A nanobody against a Spirochaetota phosphoribosyltransferase domain-containing protein

An aspartate sits between a proline and a serine in a loop of this target, a phosphoribosyltransferase domain-containing protein from Spirochaetota. That loop and the nearby helices form much of the site where the binder, a nanobody, is modelled. All structures and binding effects described here are computed, and none is measured.

Target sequence: MKDADNFQEISLDEMMNRIKTLVPDSFDMVVAIARGGILPGYLIAKFLDIPLEIIHLNLRNDSHQQIRNEPLLLKPVDFEFTNKRIILTDDVSNTGLTMGKARKILQNCLITTIAISGNADISLFGPHDRCIHWPWSK

Starting binder sequence: QVQLVESGGGLVQAGGSLRLSCAASGITVSDYSMAWYRQDPGKQRALVARIFTSGRIYYDDSVKGRFTISRDNAKNTVHLQMNSLKPEDTAVYYCNAQMPRTPEQYWGQGTQVTVSS

Structure prediction before any mutation:
């Protein structure tokens, strides 16, 4: 992609400002795609004062290599989601495979997708044209 | 056409008070999440206070206990009562209306608040 000179470092303050500005209200819960969606999901849930739940989907190993044709649900969903208005969070959504699998699992509810960057209904920092340094990726 | 028109800004001494008003047309303020944002020179707009469609209120920590957001549905207006003002409260203040569940939002043109020490 780009060399290290194109690295954009994002502070928690910047992330909160984007959340406060871009994320609408009137949702029942946040569902975060583990692991990358957890921090943005927590911050959104706390700002909106709504519950946070986690869905455990895996497409890649720890070396960021795709190891499956589709994401695998690692744990059963153990929360109620039917007829709920849901924010679904991930850190980066480029292919949409993980969010698409989550949508298939979370049926009969209204889903708005939010990613820190990439393709989602709301992208906090827009398209992925720069390498972004996440506070939690260390 | 949606319009948000701010008023009530100005110059005030530290420790003083101002009341900002936002007159809305083209929307009903009770149907929207209404907010006040501030913008410092060279910075992005930052949320100061929001009154959600549910009636729940959020305040930035720096203004809690000093500022009060309120809605007057009969006049279709939103207010920000600003007490115990400090020089660091100096900024352009914007009224904001945000639709439930979508990122669609509307902004006013802003009103300057200047707090002298």
């Amino acid at each position: 992609m780009k060399d290290a000179d194109n690295f954009q470092e994002i502070s928690l303050d910047e992330m909160m400002n984007r959340i406060k500005t871009l994320v609408p209200d009137s949702f029942d819960m946040v569902v975060a795609i583990a692991r990358g969606g957890i921090l943005p999901g927590y911050l959104i849930a706390k700002f909106l004062d709504i519950p946070l739940e986690i869905i455990h989907l895996n497409l890649r190993n720890d070396s960021h290599q795709q190891i499956r044709n589709e994401p695998l649900l690692l744990k059963p969903v153990d929360f109620e989601f039917t007829n709920k208005r849901i924010i679904l969070t991930d850190d980066v959504s480029n292919t949409g495979l993980t969010m698409g699998k989550a949508r298939k699992i979370l049926q009969n509810c209204l889903i708005t997708t939010i990613a820190i960057s990439g393709n989602a209904d709301i992208s906090l920092f827009g398209p992925h044209d720069r390498c972004i340094h996440w506070p939690w990726s260390k | 056409q949606v319009q948000l028109v701010e008023s009530g800004g100005g110059l005030v001494q530290a420790g003083g008070s101002l009341r900002l008003s936002c007159a809305a047309s083209g929307i009903t303020v009770s149907d929207y999440s209404m907010a006040w944002y501030r913008q410092d020179p060279g910075k992005q707009r930052a949320l100061v206070a929001r009154i959600f469609t549910s009636g729940r209120i959020y305040y930035d920590d720096s203004v809690k206990g000093r500022f009060t957001i309120s809605r007057d549905n009969a006049k279709n207006t939103v207010h920000l009562q600003m007490n115990s003002l400090k020089p660091e409260d100096t900024a352009v203040y914007y009224c904001n209306a945000q639709m439930p569940r979508t990122p669609e939002q509307y902004w006013g043109q802003g009103t300057q608040v200047t707090v002298s020490s």

Residues are numbered sequentially along each chain, without an antibody numbering scheme. The loop aspartate is target D25, and the binder approaches it with two of its three variable loops, CDR2 and CDR3. The binder's framework lies against the helix bearing target N17, K20 and T21, and also meets target F47. Each variant makes one edit to the current lead, initially the starting binder, and is compared with it.

What does R101D do in the binder's CDR3?

Prediction: The variant binds far worse. Binder R101 makes a backbone-to-backbone hydrogen bond with target D25 and rests against target S26, F27 and R85, close to the positive charge of R85. Aspartate removes that clash of charges, yet gives no reliable pose. It may be too short and polar to cover this surface.

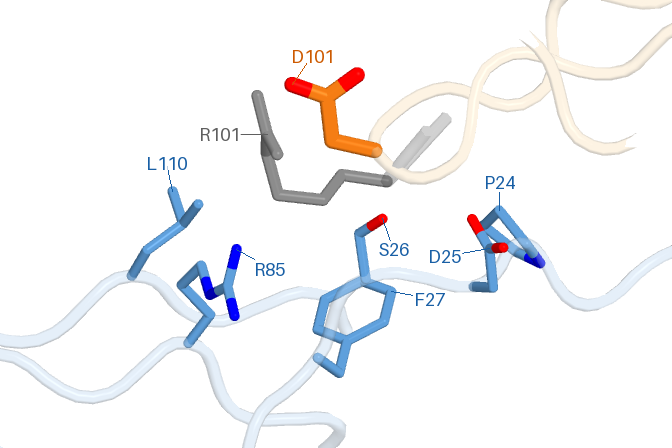
R101D laid onto the earlier pose near target D25, F27 and R85, with the old side chain gray, the new one orange and target residues blue. Each close-up shows one of several predicted models, with close polar atoms joined by dashes; the description keeps to bonds found in a majority of the models.

How does R101L fare at the same position?

Prediction: Binding is better. Binder L101 keeps the backbone bond to target D25 and the contacts with target S26, F27 and R85, and adds target L110. Leucine plausibly suits the nonpolar F27 and L110 while avoiding repulsion from R85. R101L is carried forward into the current lead.

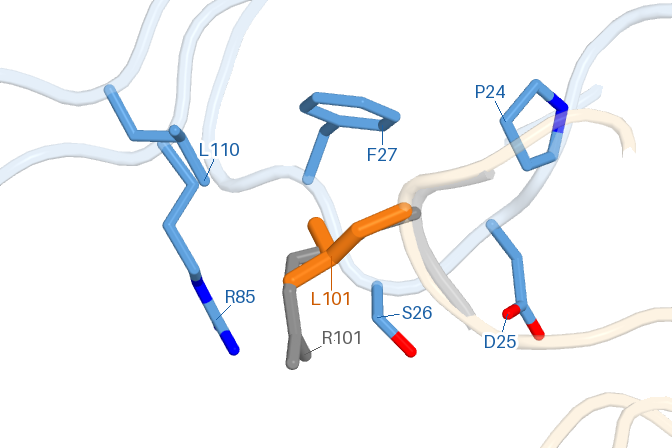
R101L with target D25, S26, F27, R85 and L110.

What follows from Y58E in the binder's CDR2?

Prediction: This one binds much worse. Binder Y58 hydrogen-bonds to target K20 and lies against target F47. Glutamate could in principle pair with the lysine, but no dependable pose emerges. A charge seems a poor substitute for a ring that offers both nonpolar surface and a hydroxyl.

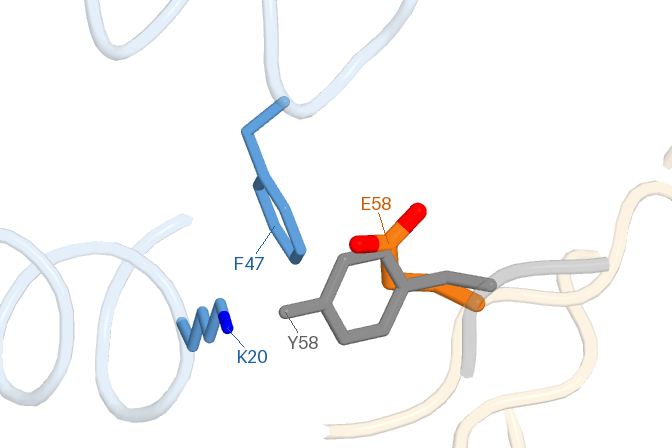
Y58E with target K20 and F47.

What is the effect of F52N, also in CDR2?

Prediction: Binding becomes far worse. Binder F52 rests on target D25 and F47, whereas asparagine keeps only D25. Next door, binder T53 loses its hydrogen bonds to target D25 and S26. New bonds, from binder Q98 to the backbone of target L22 and from the binder's L101 backbone to target T112, evidently do not compensate. The phenylalanine probably both covers F47 and helps position CDR2.

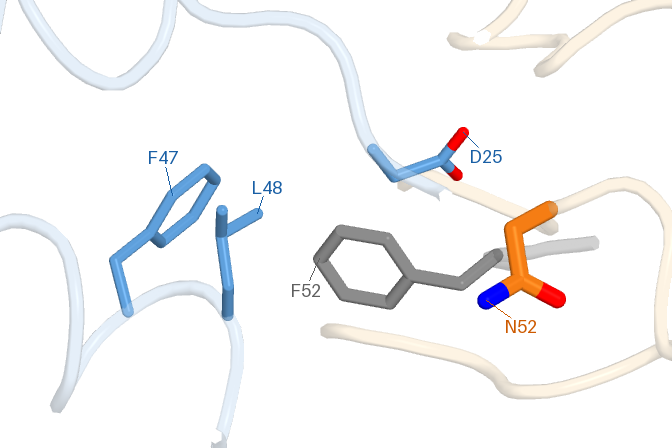
F52N with target D25, F47 and L48.

How does the binder respond to R50K in CDR2?

Prediction: It binds better. Binder R50 only grazes target K20 and F47, and lysine similarly grazes target K20 and V23. Elsewhere, binder S33 gains a hydrogen bond to target D25, and the Q98 and L101 bonds seen with F52N appear again. The slimmer lysine may let its neighbors settle, though its own faint contacts do not explain the gain. R50K joins R101L in the current lead.

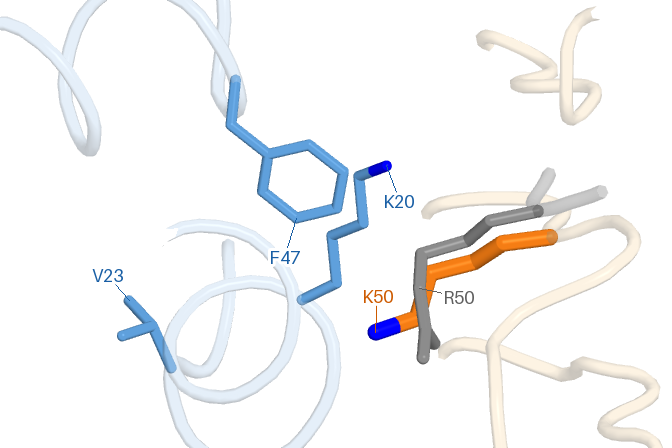
R50K with target K20, V23 and F47.

What happens with P103D in the binder's CDR3?

Prediction: The result is far worse binding. Binder P103 sits against target I122, and with aspartate the complex has no trustworthy pose. Proline offers a nonpolar ring and restricts the backbone, so the edit may cost both a suitable partner for isoleucine and the shape of the loop.

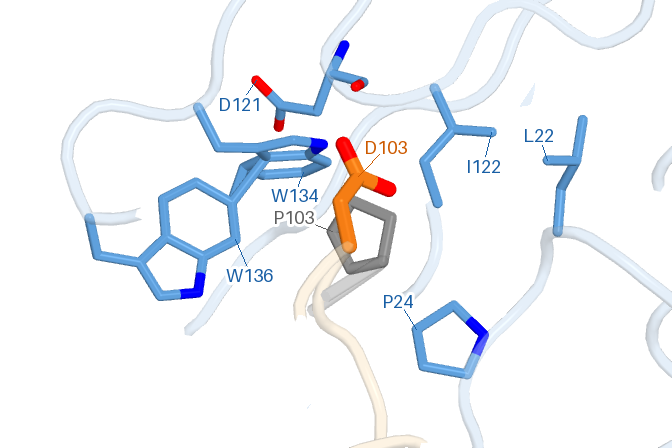
P103D laid onto the earlier pose near target L22, P24, I122 and W136.

Further along CDR3, what does Q105Y bring?

Prediction: It makes binding much worse. Binder Q105 hydrogen-bonds to the backbone of target T21. Tyrosine gives up that bond and leans on target L22 instead. Binder Y37 also loses its packing against target T21, and binder L101 its bond to target T112. The ring seems unable to replace a well-placed amide.

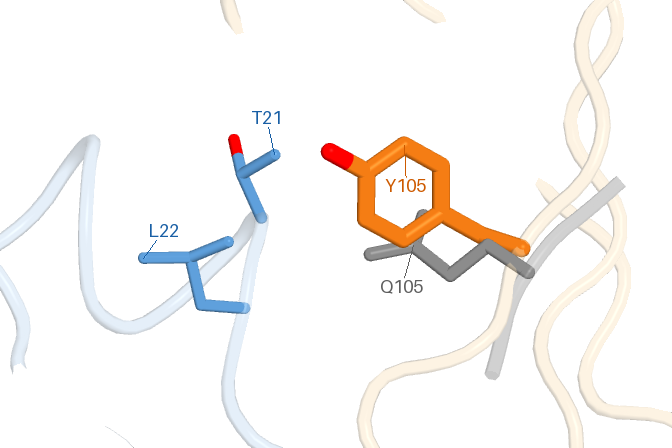
Q105Y with target T21 and L22.

Back in CDR2, how does K50D compare?

Prediction: The variant binds far worse. Binder K50 makes only glancing contact with target K20 and V23, yet aspartate yields no reliable pose, despite the nearby positive charge of K20. The contacts leave this unexplained. Since arginine and lysine both support a pose, length or positive charge may matter here.

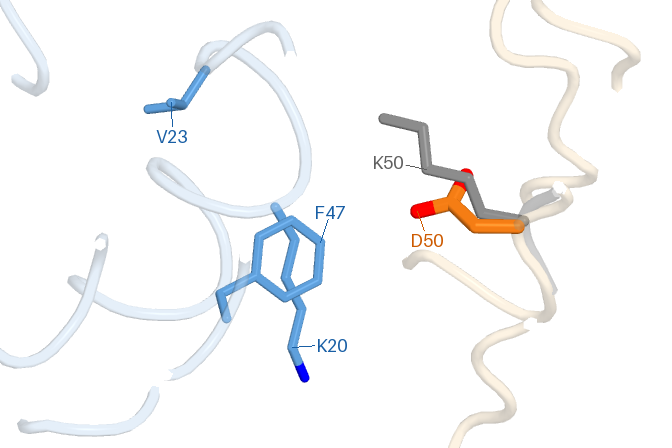
K50D laid onto the earlier pose near target K20, V23 and F47.

What does S33F do in the binder's CDR1?

Prediction: Binding is much worse. In the current lead, binder S33 hydrogen-bonds to target D25. With phenylalanine, no convincing pose is found. The ring cannot make that bond and may be too bulky for the space beside the target loop.

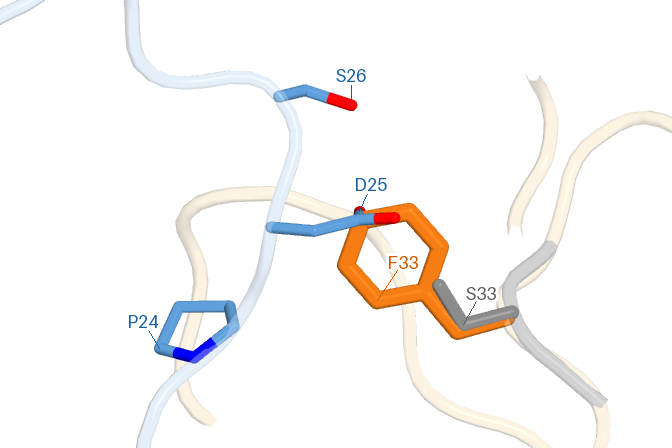
S33F laid onto the earlier pose near target P24, D25 and S26.

What comes of E104F in the binder's CDR3?

Prediction: Binding stays about the same. Neither glutamate nor phenylalanine keeps a lasting contact with the target, which probably explains why such different chemistry matters so little. The current lead retains E104.

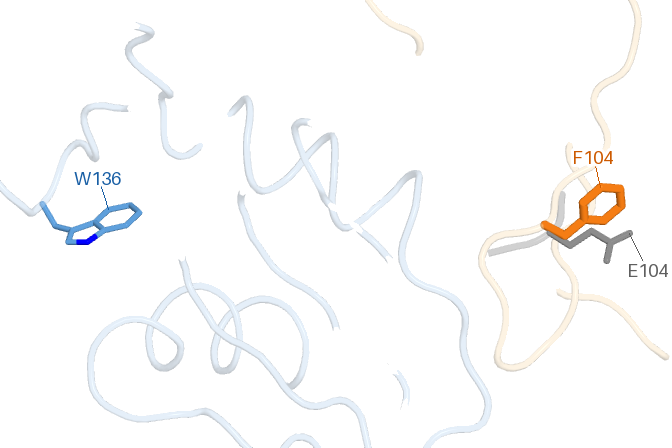
E104F with target W136.

How does S33E fare in CDR1?

Prediction: This variant binds far worse. The hydrogen bond from binder S33 to target D25 disappears, and the binder adopts a different pose in which glutamate just brushes target P24. Repulsion from D25 may contribute, but the phenylalanine result suggests that size is a problem too.

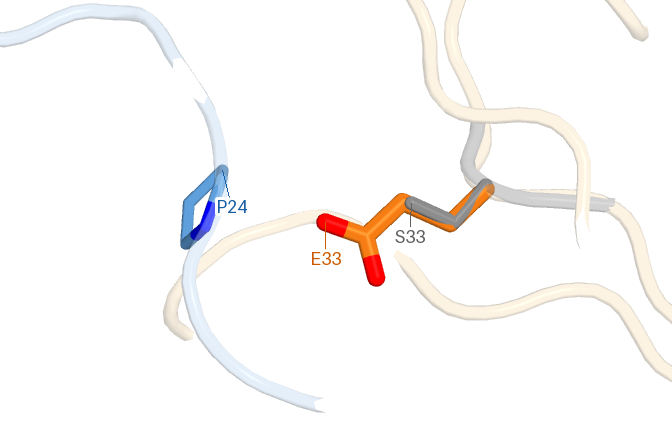
S33E near target P24, with the old binder laid onto the new pose.

What is the effect of T102P in the binder's CDR3?

Prediction: Much worse binding follows. Binder T102 scarcely meets target P24, yet proline leaves no dependable pose. Lost contact is an unlikely explanation. Proline removes a backbone NH and limits backbone angles, which could distort the stretch between binder L101 and P103.

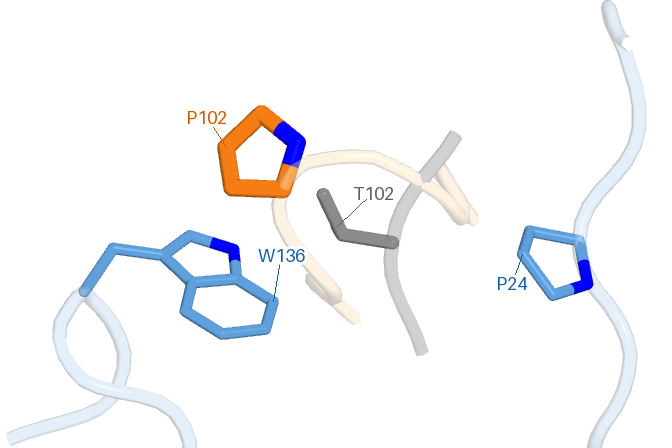
T102P laid onto the earlier pose near target P24 and W136.

In CDR2, what does F52W change?

Prediction: The binder fares far worse. Tryptophan keeps the contacts of binder F52 with target D25 and F47 and reaches target L48 too, while binder Q44 gains a hydrogen bond to target N17. However, binder T53 loses a hydrogen bond to target D25. Both replacements for F52 disturb T53, suggesting that fit matters more here than added contact.

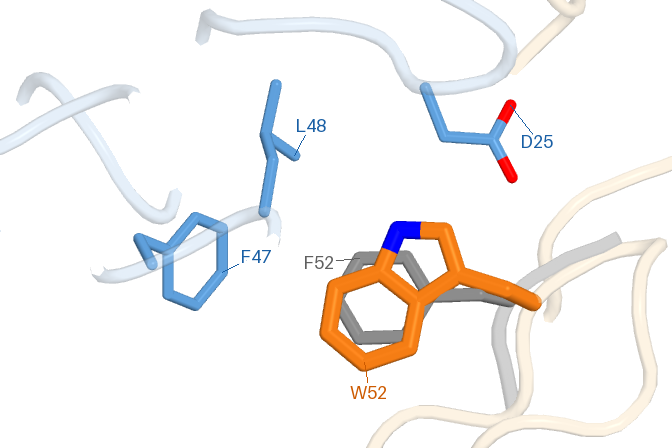
F52W with target D25, F47 and L48.

How does Q105L perform in CDR3?

Prediction: It binds worse. Leucine only skims target T21 and cannot make the hydrogen bond that binder Q105 forms with its backbone. Binder L101 again loses its bond to target T112. Leucine and tyrosine both forfeit the T21 bond, which points to the value of the glutamine's amide.

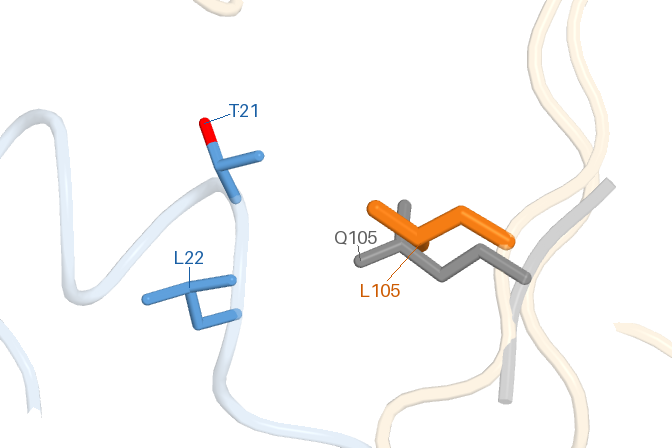
Q105L with target T21 and L22.

What happens with L101Y in the binder's CDR3?

Prediction: Binding is worse. Tyrosine preserves the backbone bonds of binder L101 to target D25 and T112, along with its packing against target S26, F27 and R85. It adds a hydrogen bond to R85 but loses target L110. Of the side chains tried here, only leucine is seen to engage L110, so that nonpolar fit may outweigh the added bond.

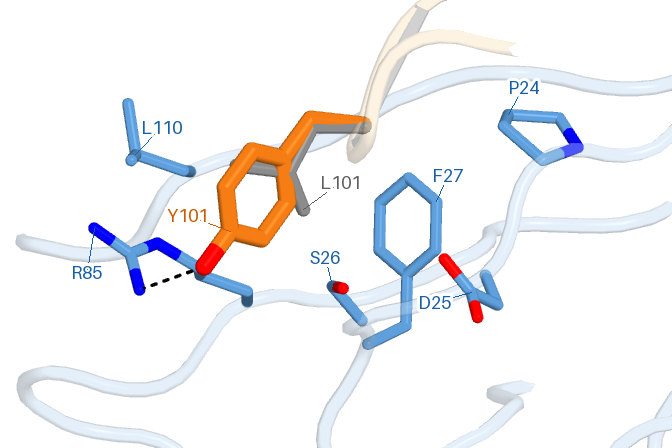
L101Y with target D25, F27, R85 and L110.

What does Q98M do in the binder's CDR3?

Prediction: The variant binds better. Binder Q98 hydrogen-bonds to the backbone of target L22 and rests on target P24. Methionine trades that bond for packing along target L22, V23 and P24, a nonpolar stretch that plausibly suits its flexible, hydrophobic side chain. The bonds from binder S33 to target D25 and from binder L101 to target T112 also vanish, so neither seems essential. Q98M is carried forward.

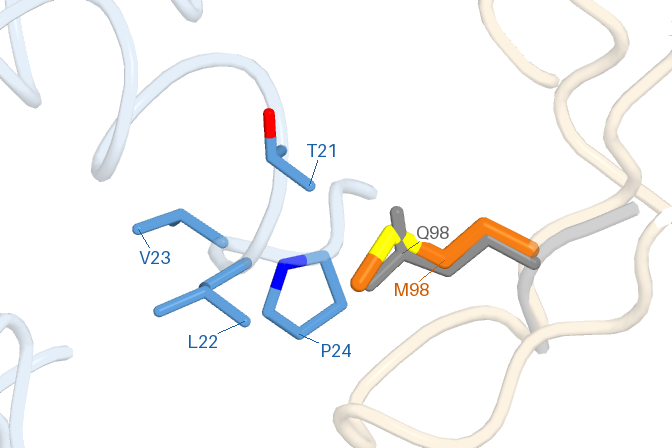
Q98M with target L22, V23 and P24.

The best design overall combines R101L, R50K and Q98M. It has a confidently modelled interface and is predicted to bind far better than the starting binder.

Final binder sequence: QVQLVESGGGLVQAGGSLRLSCAASGITVSDYSMAWYRQDPGKQRALVAKIFTSGRIYYDDSVKGRFTISRDNAKNTVHLQMNSLKPEDTAVYYCNAMMPLTPEQYWGQGTQVTVSS

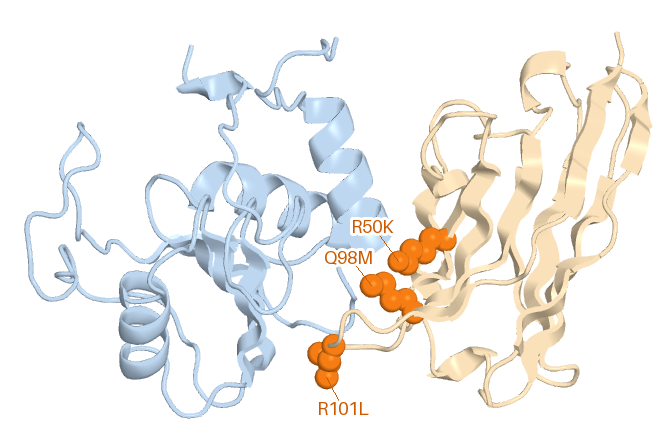
The whole final complex, with the target pale blue, the binder pale orange and the side chains that differ from the start as orange spheres.

What does this target want from a binder? The predictions favor nonpolar side chains of the right shape in CDR3: methionine at binder position 98 along target L22 to P24, leucine at 101 against target F27 and L110, and proline at 103 on target I122. In CDR2 they favor phenylalanine at 52 and tyrosine at 58 against target F47, with lysine at 50. Binder position 33 appears to need a small side chain, while 104 tolerates either residue tried.

Hydrogen bonds hold the modelled pose around this packing. Binder T53 and the L101 backbone engage target D25, binder Y58 reaches target K20, and binder Q105 bonds to the backbone of target T21. Binder Y37, R45, L47 and R56 also contribute contacts, but remain untested by edits.

The predictions argue against acidic residues at binder positions 33, 50, 58, 101 and 103, even where a positive target residue is close. They also disfavor proline at 102, bulkier rings at 33, 52, 101 and 105, and giving up either the ring at 52 or the amide at 105.